# Fitting a helical minibinder to ribonuclease VapC

The target is ribonuclease VapC from Neisseriaceae: MKYLLDTNTISHIFKKNPIATAHLVNQPREHIAVSSVAFAEICYGLAKKPEATTLQRTAQLFFQQVQILPFNQDIAQSYGTFRAHLEKTGKNLSPLDMMIAAHADSLGLILVSNDQAFHQIDGLQVVDWTIAV

The starting binder has 67 residues: SNNLTIAELERKMDVLADQQHAYFPLMMEYSLAGDFARSQRSKNRALEKHRQFMRALRQKEAKEAAQ

The two are predicted to dock like this:
């Protein structure tokens, strides 16, 4: 595994962003991971739109191709340390964004996001799949 | 061609993006069915449309920079 996708990147892929989709299709599927936290947010968005049958099918196909990584006990402990450190330095991220960032950092994965807020985090590798290569 | 207006390039980009997106579910469906040859062809067709999209985008950016 190499990349952990955030919720917004997955949304761009589902919404036909041609640059994000090209980045995805250029990767072996075994390189692509999604945090169970981001998966939960996508599941919430799908539950709000039960009649969006094309979106539902696209999401079904996508999540059968990629690794959904559990936010397990070890990741949760790392998140606690990670968040406490960020708050001491005055960094402003939502708790869900901190969970996804901690998940990527704990596993040594590259976070895929177009949210510039993640660049506040020293040592976290972040790439933006909405920007062409 | 090189003489398209910004508006014409934007329309071309929209069409190419739609064409690229049409191959994405096919690529995934063929892969899940074990038809890796058709999955690879769908992937290659998506990437061909993406290259055309990127050429149109670069042409649009060059015209915008010249204004």
């Amino acid at each position: 595994m190499k990349y952990l996708l955030d919720t917004n990147t997955i949304s761009h892929i589902f919404k036909k962003n041609p640059i994000a989709t090209a980045h995805l299709v250029n990767q072996p599927r075994e390189h692509i991971a999604v945090s169970s936290v981001a998966f939960a947010e996508i599941c919430y968005g799908l539950a709000k739109k039960p009649e969006a049958t094309t979106l539902q099918r696209t999401a079904q196909l996508f999540f059968q191709q990629v690794q959904i990584l559990p936010f397990n006990q070890d990741i949760a402990q790392s998140y606690g340390t990670f968040r406490a450190h960020l708050e001491k330095t005055g960094k402003n991220l939502s708790p869900l964004d901190m969970m996804i960032a901690a998940h990527a950092d704990s596993l040594g994965l590259i976070l895929v996001s177009n949210d510039q807020a993640f660049h506040q985090i020293d040592g976290l590798q972040v790439v933006d799949w909405t920007i062409a290569v | 061609s090189n003489n398209l207006t910004i508006a014409e390039l934007e329309r071309k980009m929209d069409v190419l993006a739609d064409q690229q997106h049409a191959y994405f579910p096919l690529m995934m469906e063929y892969s899940l069915a074990g038809d890796f040859a058709r999955s690879q062809r769908s992937k290659n067709r998506a990437l061909e449309k993406h290259r055309q999209f990127m050429r149109a985008l670069r042409q649009k950016e060059a015209k915008e920079a010249a204004q």

The site is mostly helical. It spans target residues Ile13 to Arg29 and Arg57 to Gln65, plus Ala132 in a loop, and mixes hydrophobic side chains with polar and positively charged ones.

All structures and binding outcomes here are computed predictions, not measurements. The starting binder, which the prediction cannot place reliably on the target, is the first working design.

## Round 1

How does p.Met28Ala/p.Leu47Tyr stack up against the working design in predicted binding? Behind it. The binder's first helix loses a long hydrophobic side chain and its second gains a phenol. Neither design docks reliably, so contacts cannot explain the drop.

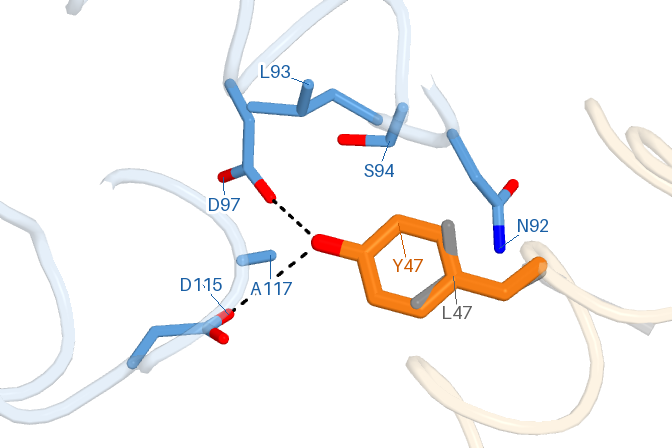
p.Leu47Tyr near target Asn92, Leu93 and Ser94, with the old binder overlaid on the new pose (old side chain gray, new orange, target residues blue). Only one of the repeated predictions is pictured each time, with dashes for its possible hydrogen bonds; the text follows the consensus of the predictions, so the two can differ.

## Round 2

Would p.Glu29Asp/p.Lys43Leu bind more weakly or more strongly? More weakly, the prediction says. One mutation shortens an acid and the other removes a positive charge; the pose stays uncertain.

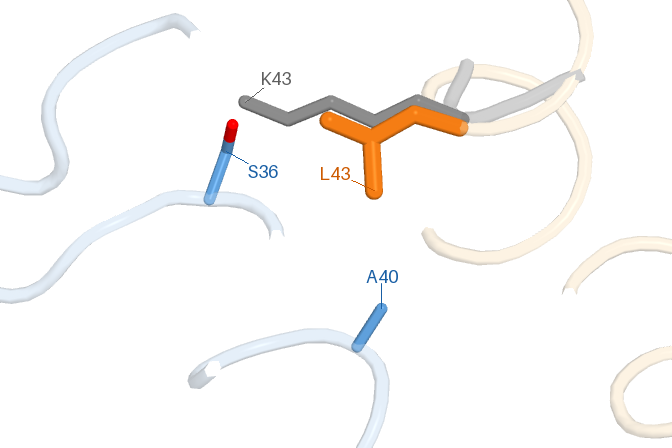
p.Lys43Leu near target Ser36 and Ala40, with the old binder overlaid on the new pose.

## Round 3

Is p.Met28Tyr/p.Glu29Gln predicted to gain or lose affinity? Neither; it is about unchanged. Adding a ring and neutralizing its neighbor on the first helix leaves docking unresolved, and neither mutation is kept.

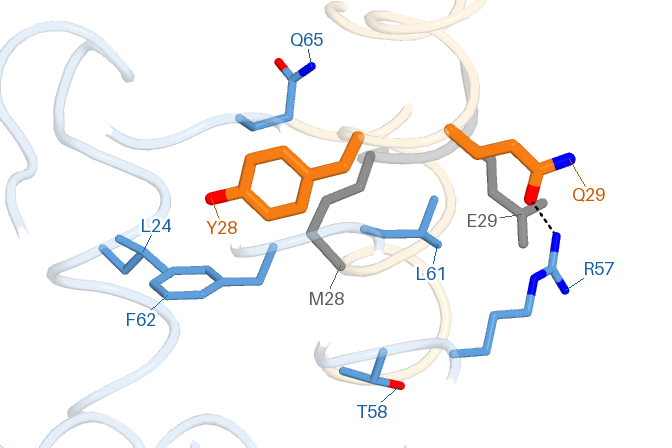
p.Met28Tyr/p.Glu29Gln with target Arg57, Leu61 and Phe62.

## Round 4

Where does p.Ser31Glu/p.Leu32Gly stand in modelled binding? Behind the working design. Glycine removes a hydrophobic side chain and may loosen the first helix, but no trustworthy pose supports that reading.

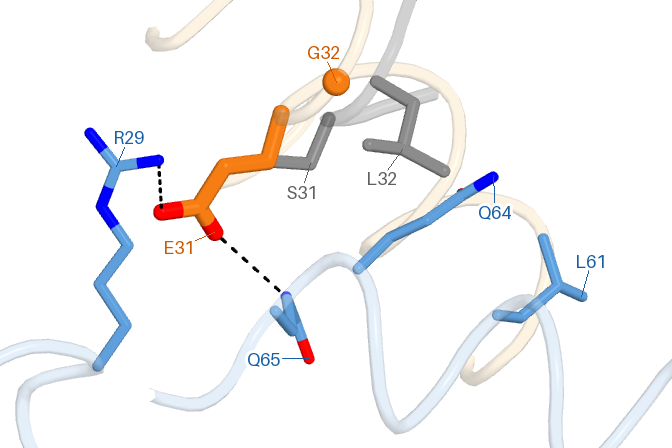
p.Ser31Glu/p.Leu32Gly with target Arg29, Leu61 and Gln64.

## Round 5

Should p.Glu29Lys/p.Leu47Glu be a weaker or a stronger binder? Weaker, by prediction. It reverses one charge and puts another in place of leucine, again without dependable contacts.

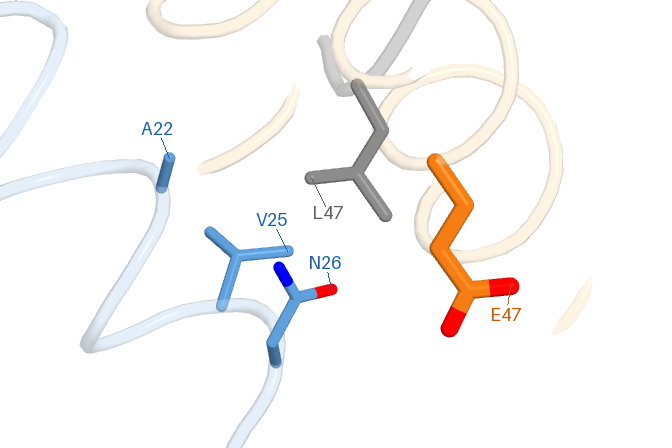
p.Leu47Glu with target Ala22, Val25 and Asn26.

## Round 6

Does p.Phe24Asp/p.Met28Leu gain or lose computed affinity? It loses. Trading a ring for an acid is the more drastic change, but without a settled pose the cause stays open.

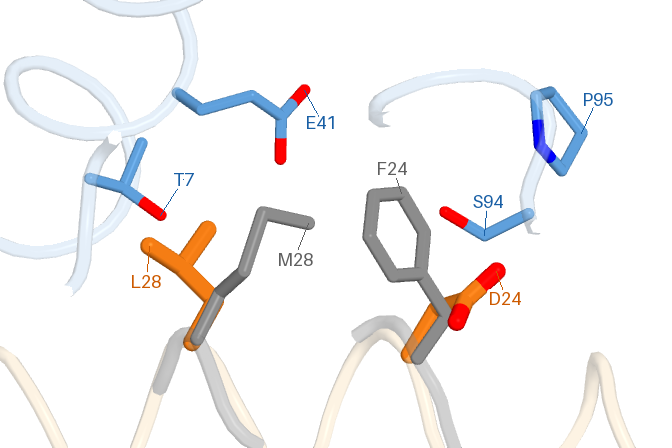
p.Phe24Asp/p.Met28Leu near target Thr7, Glu41 and Pro95, with the old binder overlaid on the new pose.

## Round 7

How does p.Glu29Asn/p.His50Asn compare in predicted binding? It falls behind. Each helix receives a small neutral amide, and the binder's placement remains doubtful.

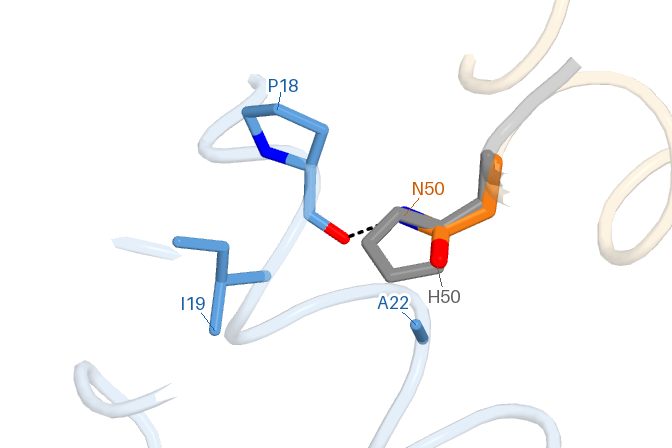
p.His50Asn with target Pro18, Ile19 and Ala22.

## Round 8

Would p.Phe24Ala/p.Glu29Gln weaken or strengthen modelled binding? Weaken it. The first helix gives up a ring and a charge. There are no firm contacts to interpret, and the starting binder remains the working design.

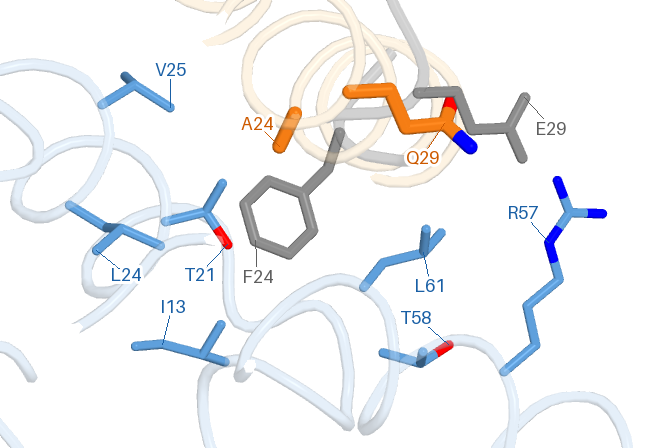
p.Phe24Ala/p.Glu29Gln with target Ile13, Leu24, Val25 and Arg57.

## Round 9

Is p.Gln20Met/p.Leu32Ile expected to gain or lose affinity? It gains, and becomes the working design. The binder now docks convincingly: its Met20 rests on target Pro18, Thr21 and Ala22, and its Ile32 meets target Leu61 and Gln64. Methionine plausibly suits that largely nonpolar patch better than an amide, though either mutation could be responsible.

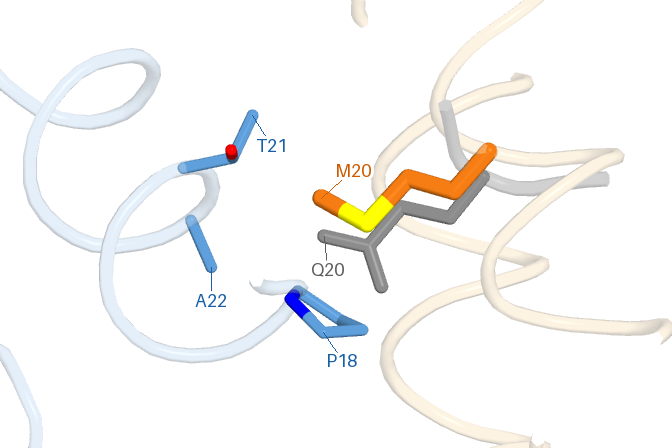
p.Gln20Met with target Pro18, Thr21 and Ala22.

## Round 10

How does p.Pro25Val/p.Leu47Phe/p.Phe53Trp stack up in predicted binding? Far ahead, and all three mutations are carried forward.

On the second helix, Phe47 keeps leucine's contacts with target Val25 and Asn26 and adds Ala22, while Trp53 extends coverage from target Pro18 to Ile19. The binder's own Val25 grazes target Thr58 and Leu61, where proline only brushed Leu61. Binder His21 also gains packing and a hydrogen bond with target Thr58. Larger rings and a first helix freed of proline may both contribute.

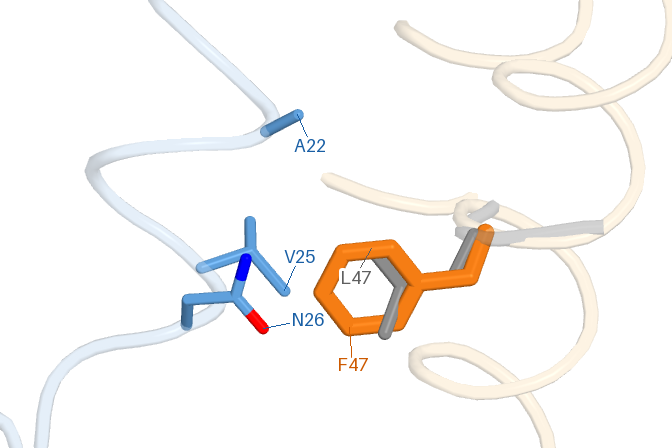
p.Leu47Phe with target Ala22, Val25 and Asn26.

## Round 11

Would p.Glu29Gln/p.Lys43Phe bind more weakly or more strongly? Much more weakly, by prediction, and the pose becomes unreliable. Binder Glu29 lies against target Leu61 and forms a salt bridge with Arg57, which neutral glutamine cannot do. Binder Lys43 touches target Val25, where a rigid ring may fit poorly. The glutamine of round 3 comes with no loss, but in a design without a defined interface.

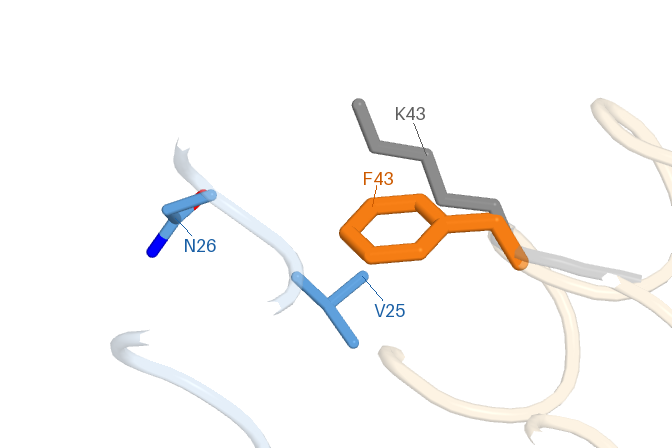
p.Lys43Phe near target Val25 and Asn26, with the variant overlaid on the earlier pose.

## Round 12

Does p.His21Glu/p.Phe24Ile/p.Ile32Tyr gain or lose modelled affinity? It loses heavily, and docking becomes uncertain. In the working design, His21 touches target Lys16 and hydrogen-bonds to Thr58; Phe24 covers target Ile13, Thr21, Leu24 and Val25; and Ile32 meets target Leu61, Gln64 and Gln65. Isoleucine probably cannot fill the ring's place, but three simultaneous changes obscure the cause.

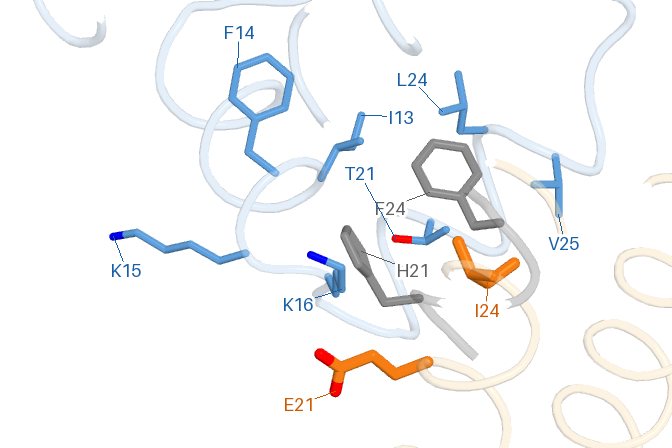
p.His21Glu/p.Phe24Ile with target Ile13, Lys16, Thr21, Leu24 and Val25.

## Round 13

Where does p.Val25Ala/p.Lys43Glu/p.Trp53Phe stand in computed binding? Far behind, with no dependable pose. It trims a side chain that only grazes the target, reverses the charge beside target Val25, and shrinks the ring over target Pro18 and Ile19. Any of these could contribute.

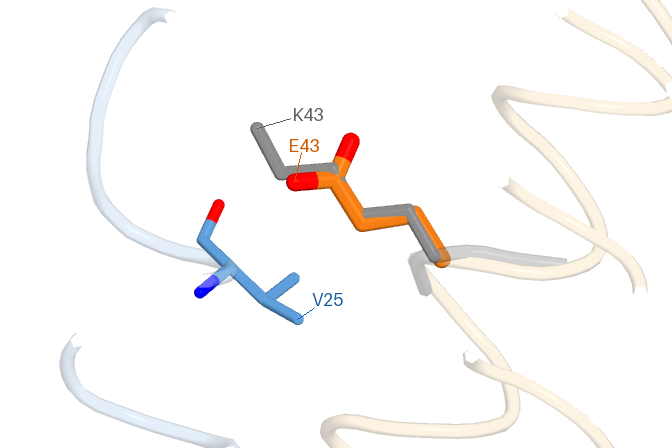
p.Lys43Glu near target Val25, with the variant overlaid on the earlier pose.

## Round 14

Should p.Met28Val/p.Met54Val be a weaker or a stronger binder? Far weaker, the prediction says, and its placement is unclear. Binder Met28 reaches target Leu61, Phe62 and Gln65, and Met54 reaches target Ala132. Valine is shorter and less favorable in helices, so hydrophobicity alone seems insufficient.

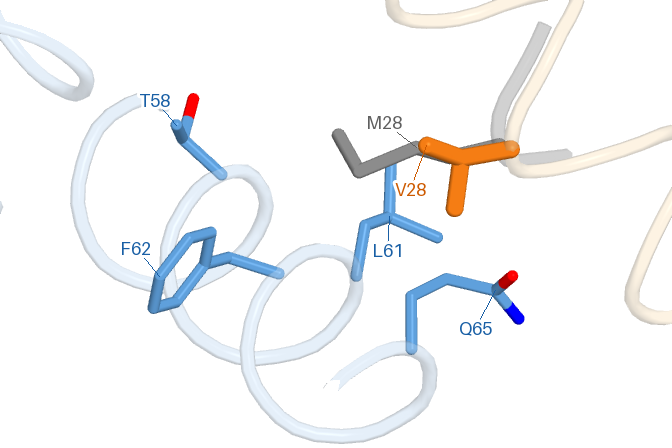
p.Met28Val with target Leu61, Phe62 and Gln65.

## Round 15

Is p.Ala17Asp/p.Met28Arg/p.Ile32Phe predicted to gain or lose affinity? It loses a great deal, along with a reliable pose. Charges replace binder Ala17, which sits on target Pro18, and Met28, which sits on target Leu61 and Phe62. Burying them is probably costly, and the ring at 32 may crowd target Leu61.

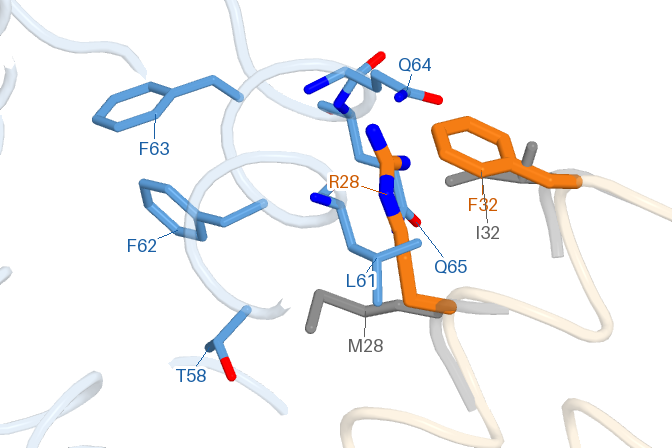
p.Met28Arg/p.Ile32Phe near target Leu61, Phe62 and Gln65, with the variant overlaid on the earlier pose.

## Round 16

How does p.Ala46Leu/p.His50Phe compare in predicted binding? It pulls ahead and becomes the working design. Leu46 reaches target Val25, whereas alanine makes no consistent contact. Phe50 keeps histidine's contacts with target Pro18 and Ala22 and adds Ile19. Both extend hydrophobic cover along one target helix, a likely source of the gain.

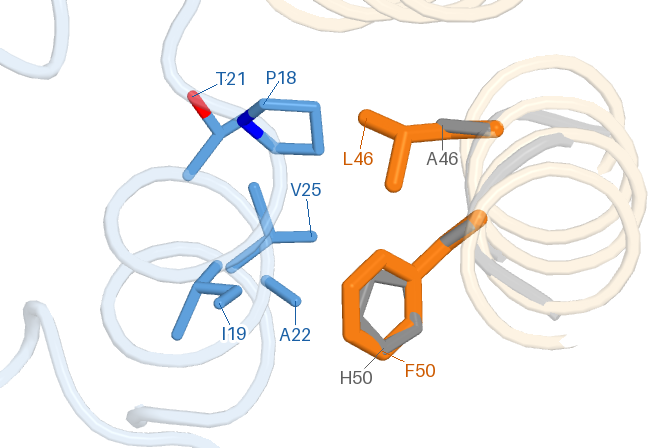
p.Ala46Leu/p.His50Phe with target Pro18, Ile19, Ala22 and Val25.

## Round 17

Would p.Asp18Tyr/p.Phe47Ala/p.Phe50Arg weaken or strengthen modelled binding? Weaken it sharply. Tyr18 touches target Lys16 but forfeits aspartate's salt bridge. Ala47 loses hold of target Ala22, Val25 and Asn26, and Arg50 keeps only Ala22, releasing Pro18 and Ile19. Binder Met20 also leaves target Thr21 and Ala22, and binder Lys43 stops packing against target Val25, suggesting a wider loosening.

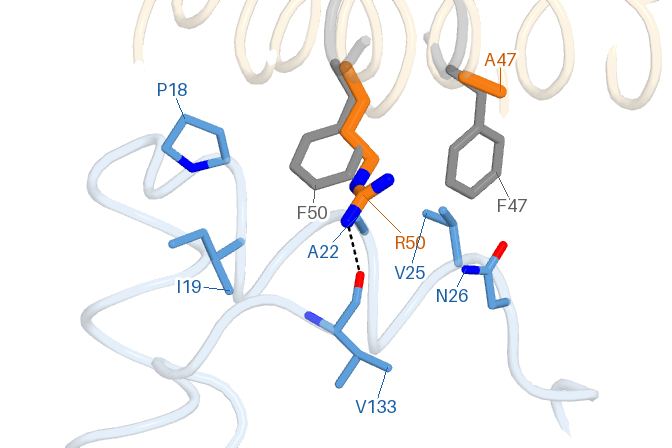
p.Phe47Ala/p.Phe50Arg with target Pro18, Ile19, Ala22, Val25 and Asn26.

## Round 18

Does p.Met20Arg/p.His21Trp gain or lose computed affinity? It loses substantially and no longer docks reliably. Arginine brings charge to the position facing target Pro18, Thr21 and Ala22. Tryptophan may be too bulky to preserve histidine's fit against target Lys16 and its hydrogen bond to Thr58.

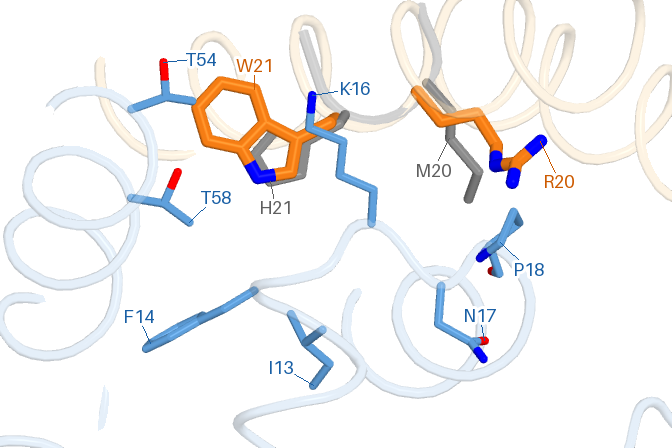
p.Met20Arg/p.His21Trp near target Lys16, Pro18 and Thr58, with the variant overlaid on the earlier pose.

## Round 19

How does p.Ile32Gly/p.Lys43Arg/p.Phe47Trp stack up in predicted binding? Roughly level, so the working design stays. Arg43, like lysine, packs against target Val25 and hydrogen-bonds to its backbone, and Trp47 keeps phenylalanine's three partners. Gly32 gives up target Leu61, Gln64 and Gln65, and binder His21 loses its hydrogen bond to target Thr58. Those contacts may be dispensable, or their loss may be offset.

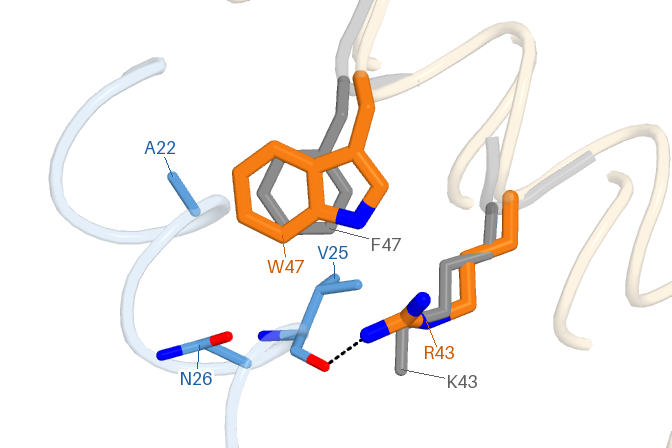
p.Lys43Arg/p.Phe47Trp with target Ala22, Val25 and Asn26.

## What this target wants

The best design, from round 16, is predicted to bind far better than the start: SNNLTIAELERKMDVLADQMHAYFVLMMEYSIAGDFARSQRSKNRLFEKFRQWMRALRQKEAKEAAQ

It carries p.Gln20Met/p.Pro25Val/p.Leu32Ile/p.Ala46Leu/p.Leu47Phe/p.His50Phe/p.Phe53Trp.

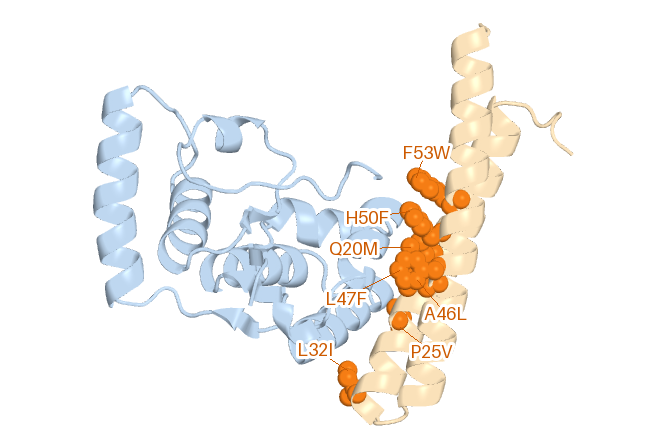
The final complex, with the target pale blue, the binder pale orange and the mutated side chains as orange spheres.

The predictions favor broad hydrophobic cover of the target helix running from Pro18 to Asn26. The binder supplies it with Met20, Phe24 and Leu46, and with rings at 47, 50 and 53. They also favor a long, uncharged side chain such as methionine at binder position 28, against target Leu61 and Phe62, and valine over proline at binder position 25.

Around that core, the favored pattern has binder Asp18 and Glu29 facing target Lys16 and Arg57, binder His21 beside target Thr58, and lysine or arginine at 43 donating a hydrogen bond to the target backbone. Binder Ser31 adds a hydrogen bond to target Arg29.

The predictions argue against charges at binder positions 17, 20, 24, 28, 47 and 50, against shrinking the interface rings or methionines, and against rings at 32 or 43. Every round changes several residues, so each single-position preference remains an inference.